# Tuning an antibody Fv against an L7Ae-family ribosomal protein

The target, an L7Ae-family ribosomal protein from Bacillota: MLQSLKEANKVVGTKQVKRAIMHDEAKQLLIAKDAEPRIVHELVALCDERLIEVVYMDTMKELGKACGIEVSAASAAILK

The starting Fv: VH: EVQLVQSGAEVKKPGSSVKVSCKASGYTFTYHNMHWVRQAPGQGLEWIGEIIPLVDMVKYNQKFKDRATLTVDKSTSTAYMELSSLRSEDTAVYYCARLSDFITRTQRTVWGQGTLVTVSS VL: DIQMTQSPSSVSASVGDRVTITCKASQSIDDYLAWYQQKPGKSPKLLIYKISGLQSGVPSRFSDSGSGTDFTLTISSLQPEDFATYFCQQSYSSPYTFGGGTKVEIK

This is the structural model for those sequences.
């Protein structure tokens, strides 16, 4: 059973998230809708190709808060 | 198969509360957001709110913020919507729905069958 | 809140007709727009999510176009099972508001 995002084994930040997806280490993407559209579309397409489920958050501020950090985040990934 | 099964129709008096249940099956409950939407007779659809079990977050349409409460029971894979201080204009069919902002090979949108709540004196 | 203005409110059409429904958002919603079909007494059914395209099992006669603020759903050749009410919904920012609906009726 998956626990809350704050307790999860995760990476935060677009560079780290993309690397985790490309190395088959990610099982779920979280992404902010107000992140740069090119980044959103790229990460979502990568997840679709690899059958990784995606949760959208409205804002980078909300996603950062959900991750337990003091800054905004464009994306996060829960690791396998 | 993914299914959302809602509790049965209810008749309520003005000023009372209603709690509608939505039992999910066929998927990992905590990986997907749950939305609540209502539809008054002969009217359009109105978004009430969303609960995001993965991050323990609830978002409400401001119109309902003071009267609606969304909760989940992760152990039974059941979502709940409670609406208090009922008025006649709250008469509607209430839906739970797994709405995805992203449709992939593993994600799809699923709606419950709806729960008619009638508020009359 | 983002307002979704859907038009027309109703269309009277015959089998085989081309039907066009529009939604206009009060601000840019990028491509975060969904189209639903609803028949009387039934739950809405997703037809198209703009970013992802047609939902599995939805006939190819349904298509969408537009981006940002102006969106269109087209039924290229209306079939008997297409007589229903259609709604758009934005999912860019909560509250995730719906258009007012378009009832497609038999002429």
């Amino acid at each position: 059973m998956l626990q809350s995002l704050k307790e999860a084994n995760k990476v935060v930040g677009t560079k780290q998230v993309k690397r985790a997806i490309m190395h088959d280490e990610a099982k779920q993407l979280l992404i902010a809708k107000d992140a740069e559209p090119r980044i959103v579309h790229e990460l979502v397409a990568l997840c679709d190709e690899r059958l990784i489920e995606v949760v959208y958050m409205d804002t980078m501020k909300e996603l950062g808060k959900a991750c337990g950090i003091e800054v905004s985040a464009a994306s996060a990934a829960i690791l396998k | 198969e993914v299914q959302l099964v809602q509790s049965g129709a209810e008749v309520k008096k003005p000023g009372s509360s209603v709690k509608v249940s939505c039992k999910a099956s066929g998927y990992t409950f905590t990986y997907h957001n749950m939305h609540w939407v209502r539809q008054a007779p002969g009217q359009g659809l109105e978004w009430i709110g969303e609960i995001i079990p993965l991050v323990d977050m609830v978002k409400y349409n401001q119109k309902f913020k003071d009267r609606a409460t969304l909760t989940v029971d992760k152990s039974t894979s059941t979502a709940y919507m409670e609406l208090s201080s009922l008025r006649s204009e709250d008469t509607a069919v209430y839906y739970c729905a797994r709405l995805s902002d992203f449709i992939t090979r593993t994600q799809r949108t699923v709606w419950g069958q709806g729960t008619l709540v009638t508020v009359s004196s | 809140d983002i307002q979704m203005t859907q038009s027309p409110s109703s269309v009277s059409a015959s089998v085989g007709d081309r039907v066009t429904i529009t939604c206009k958002a009060s601000q840019s919603i990028d491509d975060y727009l969904a189209w639903y079909q609803q028949k009387p007494g039934k739950s809405p059914k997703l037809l198209i999510y703009k970013i992802s395209g047609l939902q599995s099992g939805v006939p190819s006669r349904f298509s969408d176009s537009g981006s940002g603020t102006d969106f269109t759903l087209t039924i290229s050749s209306l079939q008997p099972e297409d007589f229903a009410t259609y709604f758009c919904q934005q999912s860019y920012s909560s509250p995730y508001t719906f258009g007012g609906g378009t009832k497609v009726e038999i002429k």

The site centers on the target strand around Val54 to Met57. Heavy-chain CDR-H2 covers a hydrophobic patch including target Leu5, Leu30 and Ile78, CDR-H3 meets the target helix bearing Val44 and Asp48, and the light chain faces target Lys33 and Asp58. Numbering is sequential along each chain.

Every structure and every gain, loss or tie here is computed, not measured. Each step is compared with the baseline, the best design so far.

## The heavy-chain loops and light-chain aromatics

Step 1 mutates heavy-chain Tyr31 to Ala and Asp56 to Thr, plus light-chain Tyr92 to Glu. Tyr31 rests on target Leu2, while the others only graze the target. The trio is predicted to destabilize the complex severely. No reliable pose emerges, so contacts cannot explain why.

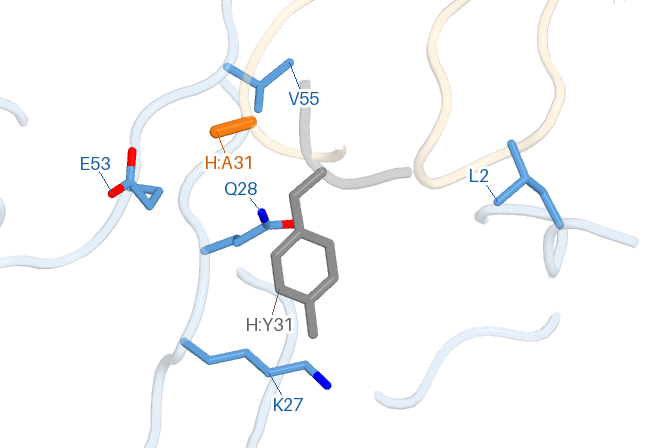
Heavy-chain Tyr31 to Ala near target Leu2 and Gln28, with the old side chain gray, the new one orange and target residues blue. Only one of the repeated predictions is pictured each time, with dashes for its possible hydrogen bonds; the text goes by what most predictions agree on, which may be fewer bonds.

Step 2 combines heavy-chain Leu54 to Asn and Phe102 to Tyr with light-chain Tyr96 to Val. The originals contact the hydrophobic patch, target Val44 and Tyr56, and target Lys33 and Asp58, respectively. Strong destabilization is predicted, with no trustworthy pose. Placing an amide against nonpolar surface and removing a hydrogen-bonding tyrosine are both plausible costs.

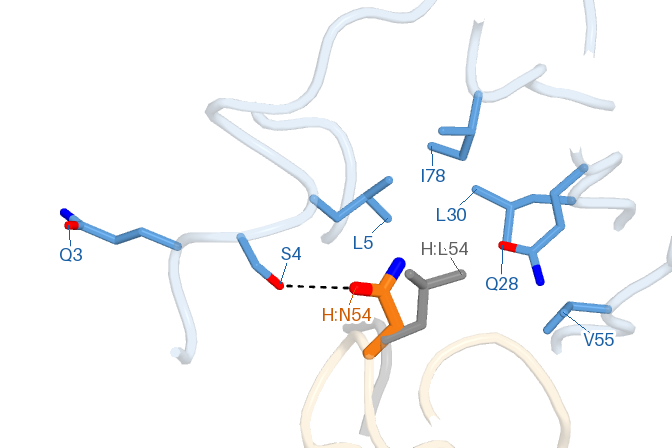
Heavy-chain Leu54 to Asn beside target Leu5, Leu30, Val55 and Ile78.

Step 3 changes light-chain Tyr32 to Trp and Tyr92 to Asn. The former lies against target Lys33, which the latter only brushes. This pair is predicted to stabilize the complex and becomes the baseline. Trp32 adds a hydrogen bond to the target Lys33 backbone and reaches target Val40 and Tyr56. Its larger ring may outweigh contacts lost by heavy-chain Phe102 and Gln107.

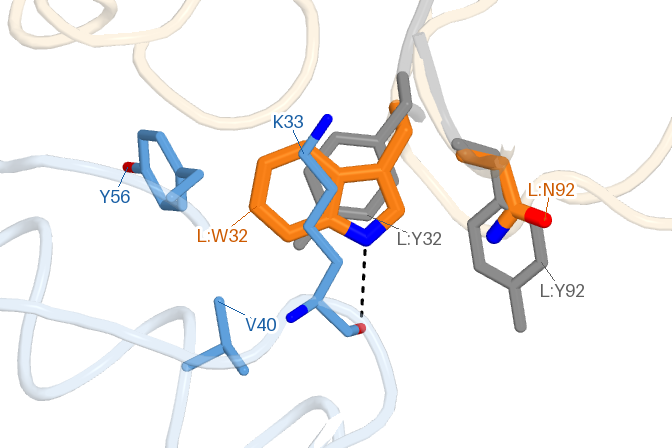
Light-chain Tyr32 to Trp and Tyr92 to Asn, with target Lys33, Val40 and Tyr56.

Step 4 takes heavy-chain Tyr31 to Gln and Asp101 to Val, and returns light-chain Asn92 to Tyr. Only Tyr31, on target Leu2, has appreciable contact beforehand. The prediction is a more stable complex, and all three carry forward. Gln31 hydrogen-bonds to target Gln28, and Val101 meets target Tyr56. Both look like better chemical matches, though neither is tested alone.

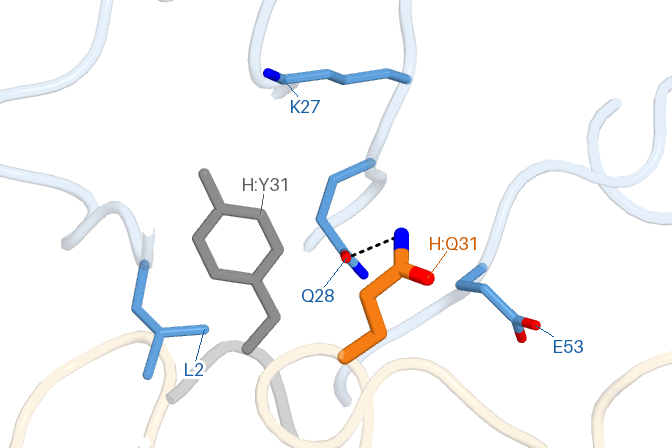
Heavy-chain Tyr31 to Gln near target Leu2, Gln28 and Glu53.

## The central strand and hydrophobic patch

Step 5 mutates heavy-chain Met57 to Gln and Gln107 to Tyr, plus light-chain Ser91 to Gln. The methionine touches target Met57, Gln107 hydrogen-bonds to target Glu53 and Val54, and Ser91's backbone bonds to target Lys33. Together they are predicted to destabilize the complex. The Lys33 bond survives, but both heavy-chain positions largely disengage, which probably explains the loss.

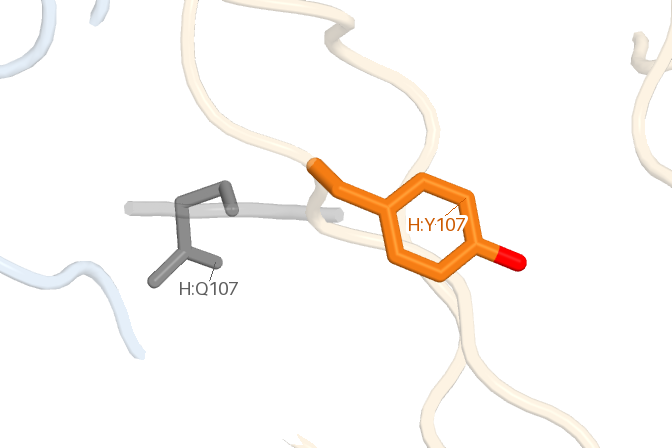
Heavy-chain Gln107 to Tyr, with the old binder overlaid on the new pose and no target residue near enough to draw.

Step 6 tries heavy-chain Val55 to Leu and Thr104 to Pro. The valine contacts target Leu5, Met57 and Ala66, and the threonine contacts target Asp48. Predicted stability falls. Both replacements keep those partners, but heavy-chain Arg105 and Thr106 lose packing, perhaps because proline constrains their loop.

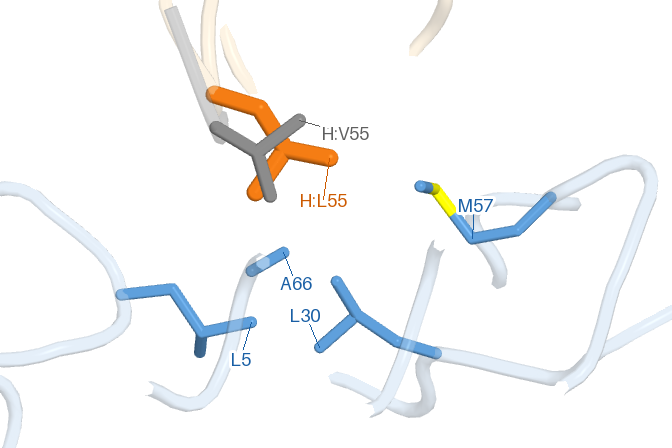
Heavy-chain Val55 to Leu among target Leu5, Leu30, Met57 and Ala66.

Step 7 pairs heavy-chain Thr106 to His with light-chain Trp32 to Gln. Thr106 touches target Leu51 and Glu53, and Trp32 touches target Lys33. Predicted stability is essentially unchanged, so the baseline stays. His106 keeps Leu51 and bonds to the target Ile52 backbone, while Gln32 still reaches Lys33, suggesting a roughly even trade.

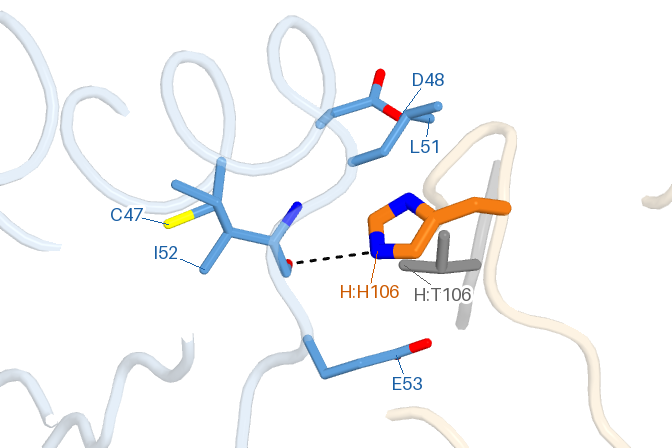
Heavy-chain Thr106 to His beside target Leu51, Ile52 and Glu53.

Step 8 reverts heavy-chain Gln31 to Tyr and changes heavy-chain Lys59 to Arg. Gln31 bonds to target Gln28, and Lys59 forms salt bridges with target Asp58 and Glu62. This is predicted to destabilize the complex. Arginine retains both bridges, so the likelier cause is the lost Gln28 hydrogen bond, along with reduced packing by heavy-chain Leu54.

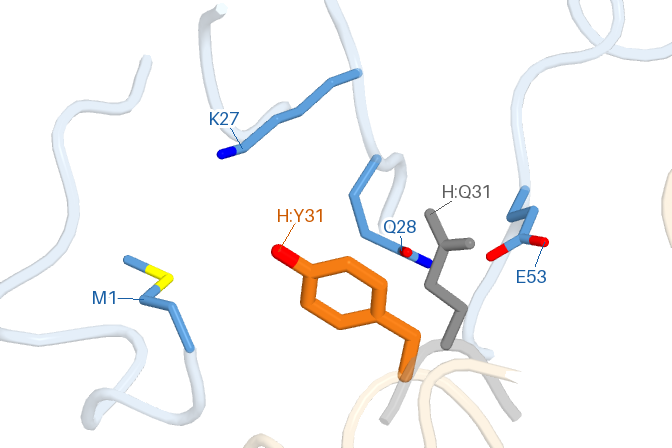
Heavy-chain Gln31 to Tyr near target Gln28 and Glu53.

Step 9 changes heavy-chain Leu54 to Tyr on the hydrophobic patch, and heavy-chain Phe102 to Leu against target Val40, His41, Val44 and Tyr56. A less stable complex is predicted. Tyr54 covers the patch but loses a backbone hydrogen bond to target Leu5, and Leu102 retains only Val44. Either loss could matter.

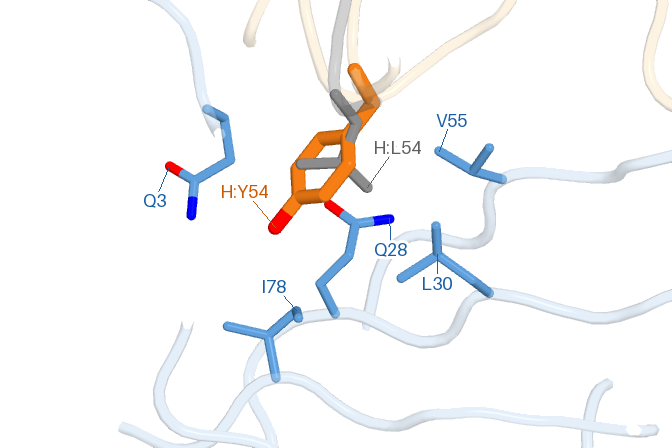
Heavy-chain Leu54 to Tyr against target Gln28, Leu30, Val55 and Ile78.

## The helix face

Step 10 repeats heavy-chain Phe102 to Leu alongside Val101 to Tyr and Thr104 to Ile, whose original side chains touch target Tyr56 and Asp48, respectively. The predicted effect is about neutral, and none is kept. Leu102 again contacts only target Val44, while Ile104's backbone gains a bond to Asp48. Either the neighbors compensate, or heavy-chain Tyr54 is the main liability in step 9.

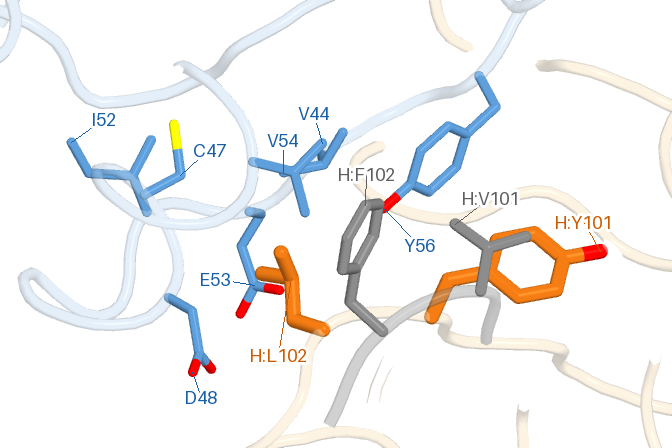
Heavy-chain Phe102 to Leu and Val101 to Tyr near target Val44 and Tyr56, with the old binder overlaid on the new pose.

Step 11 combines heavy-chain Gln107 to Tyr, at target Glu53 and Val54, with light-chain Ile51 to Arg, at target His41. The pair is predicted to destabilize the complex sharply. Tyr107 finds no lasting partner, and Arg51 merely skims target Tyr56. Giving up strand hydrogen bonds and helix packing together may account for the drop.

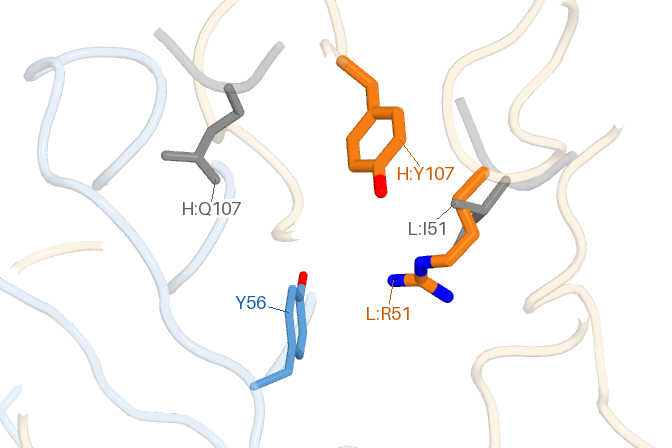
Heavy-chain Gln107 to Tyr and light-chain Ile51 to Arg near target Tyr56, with the old binder overlaid on the new pose.

Step 12 mutates light-chain Asp30 to Ser and Ile51 to Phe. Asp30 has no persistent contact, while Ile51 leans on target His41. The mutations are predicted to stabilize the complex, and both join the baseline. Ser30 only brushes target Pro37, as Phe51 does target Ala45 and Asp48. The benefit may be indirect: light-chain Asp31 now bonds to His41, and light-chain Trp32 and Tyr92 gain packing.

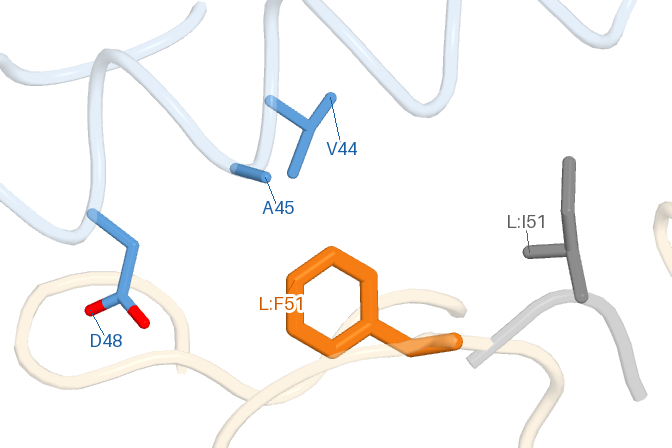
Light-chain Ile51 to Phe near target Val44, Ala45 and Asp48, with the old binder overlaid on the new pose.

## Around the target's acidic side chains

Step 13 introduces heavy-chain Thr104 to Arg with light-chain Ser94 to Asp and Tyr96 to Met. Thr104 touches target Asp48, and both light-chain residues hydrogen-bond to target Asp58. Predicted stability drops steeply, and the pose shifts. Asp94 gains a salt bridge to target Lys33 but sits beside the like-charged Asp58, while Met96 loses contact. Repulsion and missing hydrogen bonds probably both contribute.

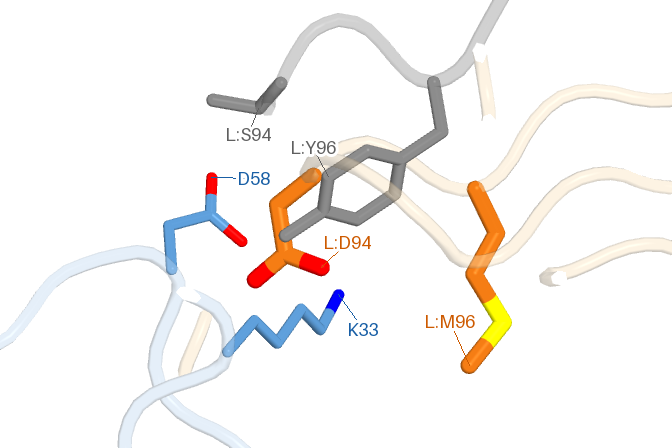
Light-chain Ser94 to Asp and Tyr96 to Met, with target Lys33 and Asp58.

Step 14 couples heavy-chain Gln107 to Tyr with light-chain Gly53 to Thr. The glutamine bonds to target Glu53 and Val54, and the glycine grazes target Asp48. Destabilization is predicted. Tyr107 bonds to Glu53 this time but misses the Val54 backbone. Every Tyr107 variant lacks that bond, suggesting glutamine suits the strand better, although other mutations always accompany it.

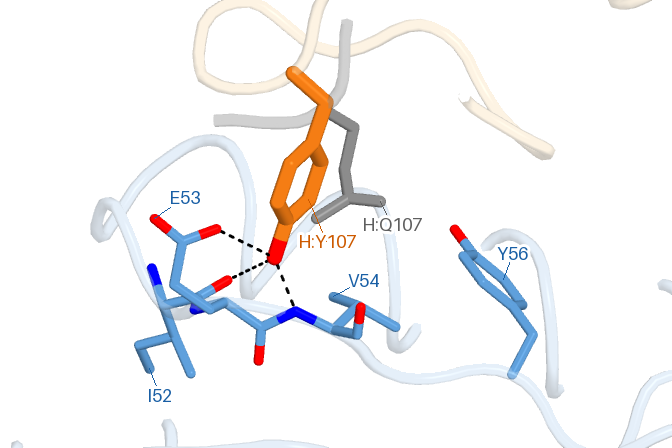
Heavy-chain Gln107 to Tyr beside target Glu53 and Val54.

Step 15 changes heavy-chain Asn33 to Leu, Arg105 to Tyr and Thr106 to Ile. Asn33 skims the strand, Arg105 forms a salt bridge with target Asp48, and Thr106 touches target Leu51 and Glu53. The set is predicted to destabilize the complex greatly. The pose moves and both CDR-H3 replacements disengage, consistent with losing an anchor at the helix end.

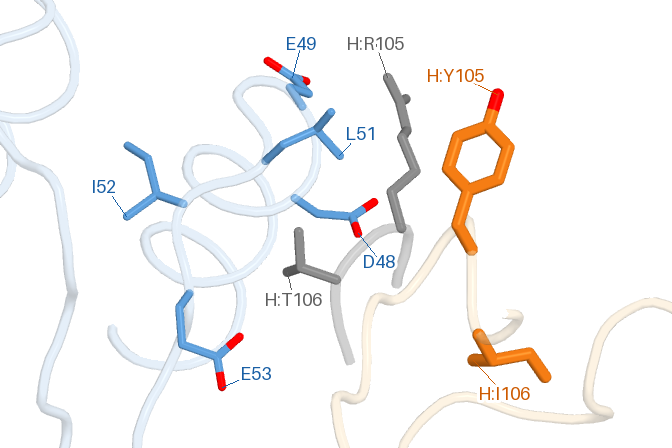
Heavy-chain Arg105 to Tyr and Thr106 to Ile near target Asp48, Leu51 and Glu53.

Step 16 takes heavy-chain Met57 to His and light-chain Trp32 to Ser. The methionine lies on target Met57 and Glu62, the tryptophan on target Lys33 and Tyr56. A large destabilization is predicted. His57 scarcely reaches Glu62, Ser32 makes no consistent contact, and light-chain Ser91 and Tyr92 let go of Lys33. Unlike glutamine in step 7, serine may be too short, though the lost methionine packing could matter as much.

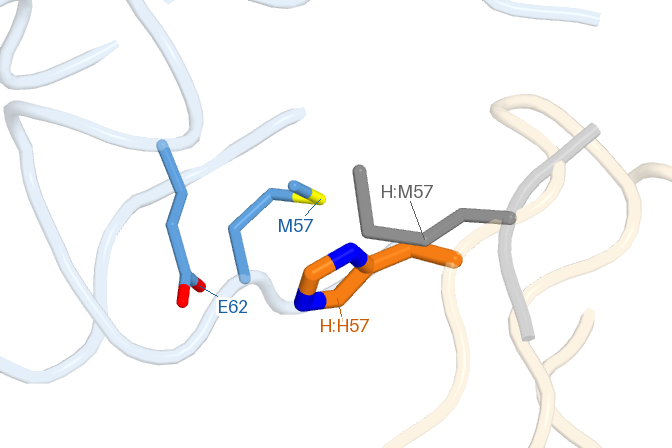
Heavy-chain Met57 to His beside target Met57 and Glu62.

## The whole interface

The best design comes from step 12 and is predicted to form a far more stable complex than the start. It carries heavy-chain Tyr31 to Gln and Asp101 to Val, plus light-chain Asp30 to Ser, Tyr32 to Trp and Ile51 to Phe.

Its sequence: VH: EVQLVQSGAEVKKPGSSVKVSCKASGYTFTQHNMHWVRQAPGQGLEWIGEIIPLVDMVKYNQKFKDRATLTVDKSTSTAYMELSSLRSEDTAVYYCARLSVFITRTQRTVWGQGTLVTVSS VL: DIQMTQSPSSVSASVGDRVTITCKASQSISDWLAWYQQKPGKSPKLLIYKFSGLQSGVPSRFSDSGSGTDFTLTISSLQPEDFATYFCQQSYSSPYTFGGGTKVEIK

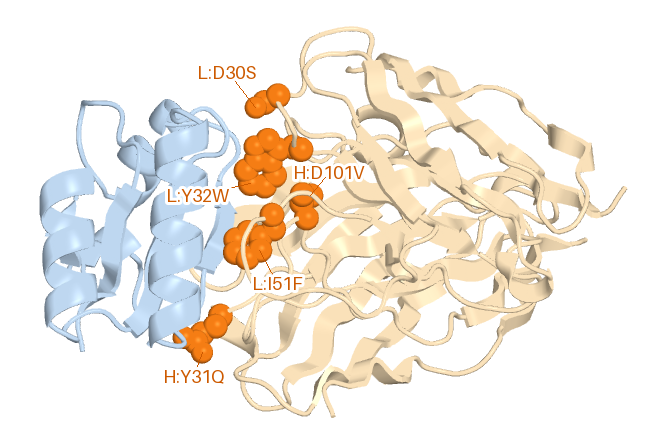
The final complex, with the target pale blue, the binder pale orange and side chains differing from the start as orange spheres.

On the heavy chain, the predictions favor nonpolar Leu54, Val55 and Met57 over the hydrophobic patch, and Phe102 against the helix. Around these they favor amides at 31 and 107, for target Gln28 and the strand backbone, and positive charges at 59 and 105, for target Asp58, Glu62 and Asp48.

On the light chain, they favor a side chain at 32 long enough to reach target Lys33, the Ser30 and Phe51 pair, and hydroxyls at 94 and 96 for target Asp58. Judging from combined mutations, they disfavor an acid beside that aspartate, tyrosine at heavy-chain 107, and polar replacements on the hydrophobic patch.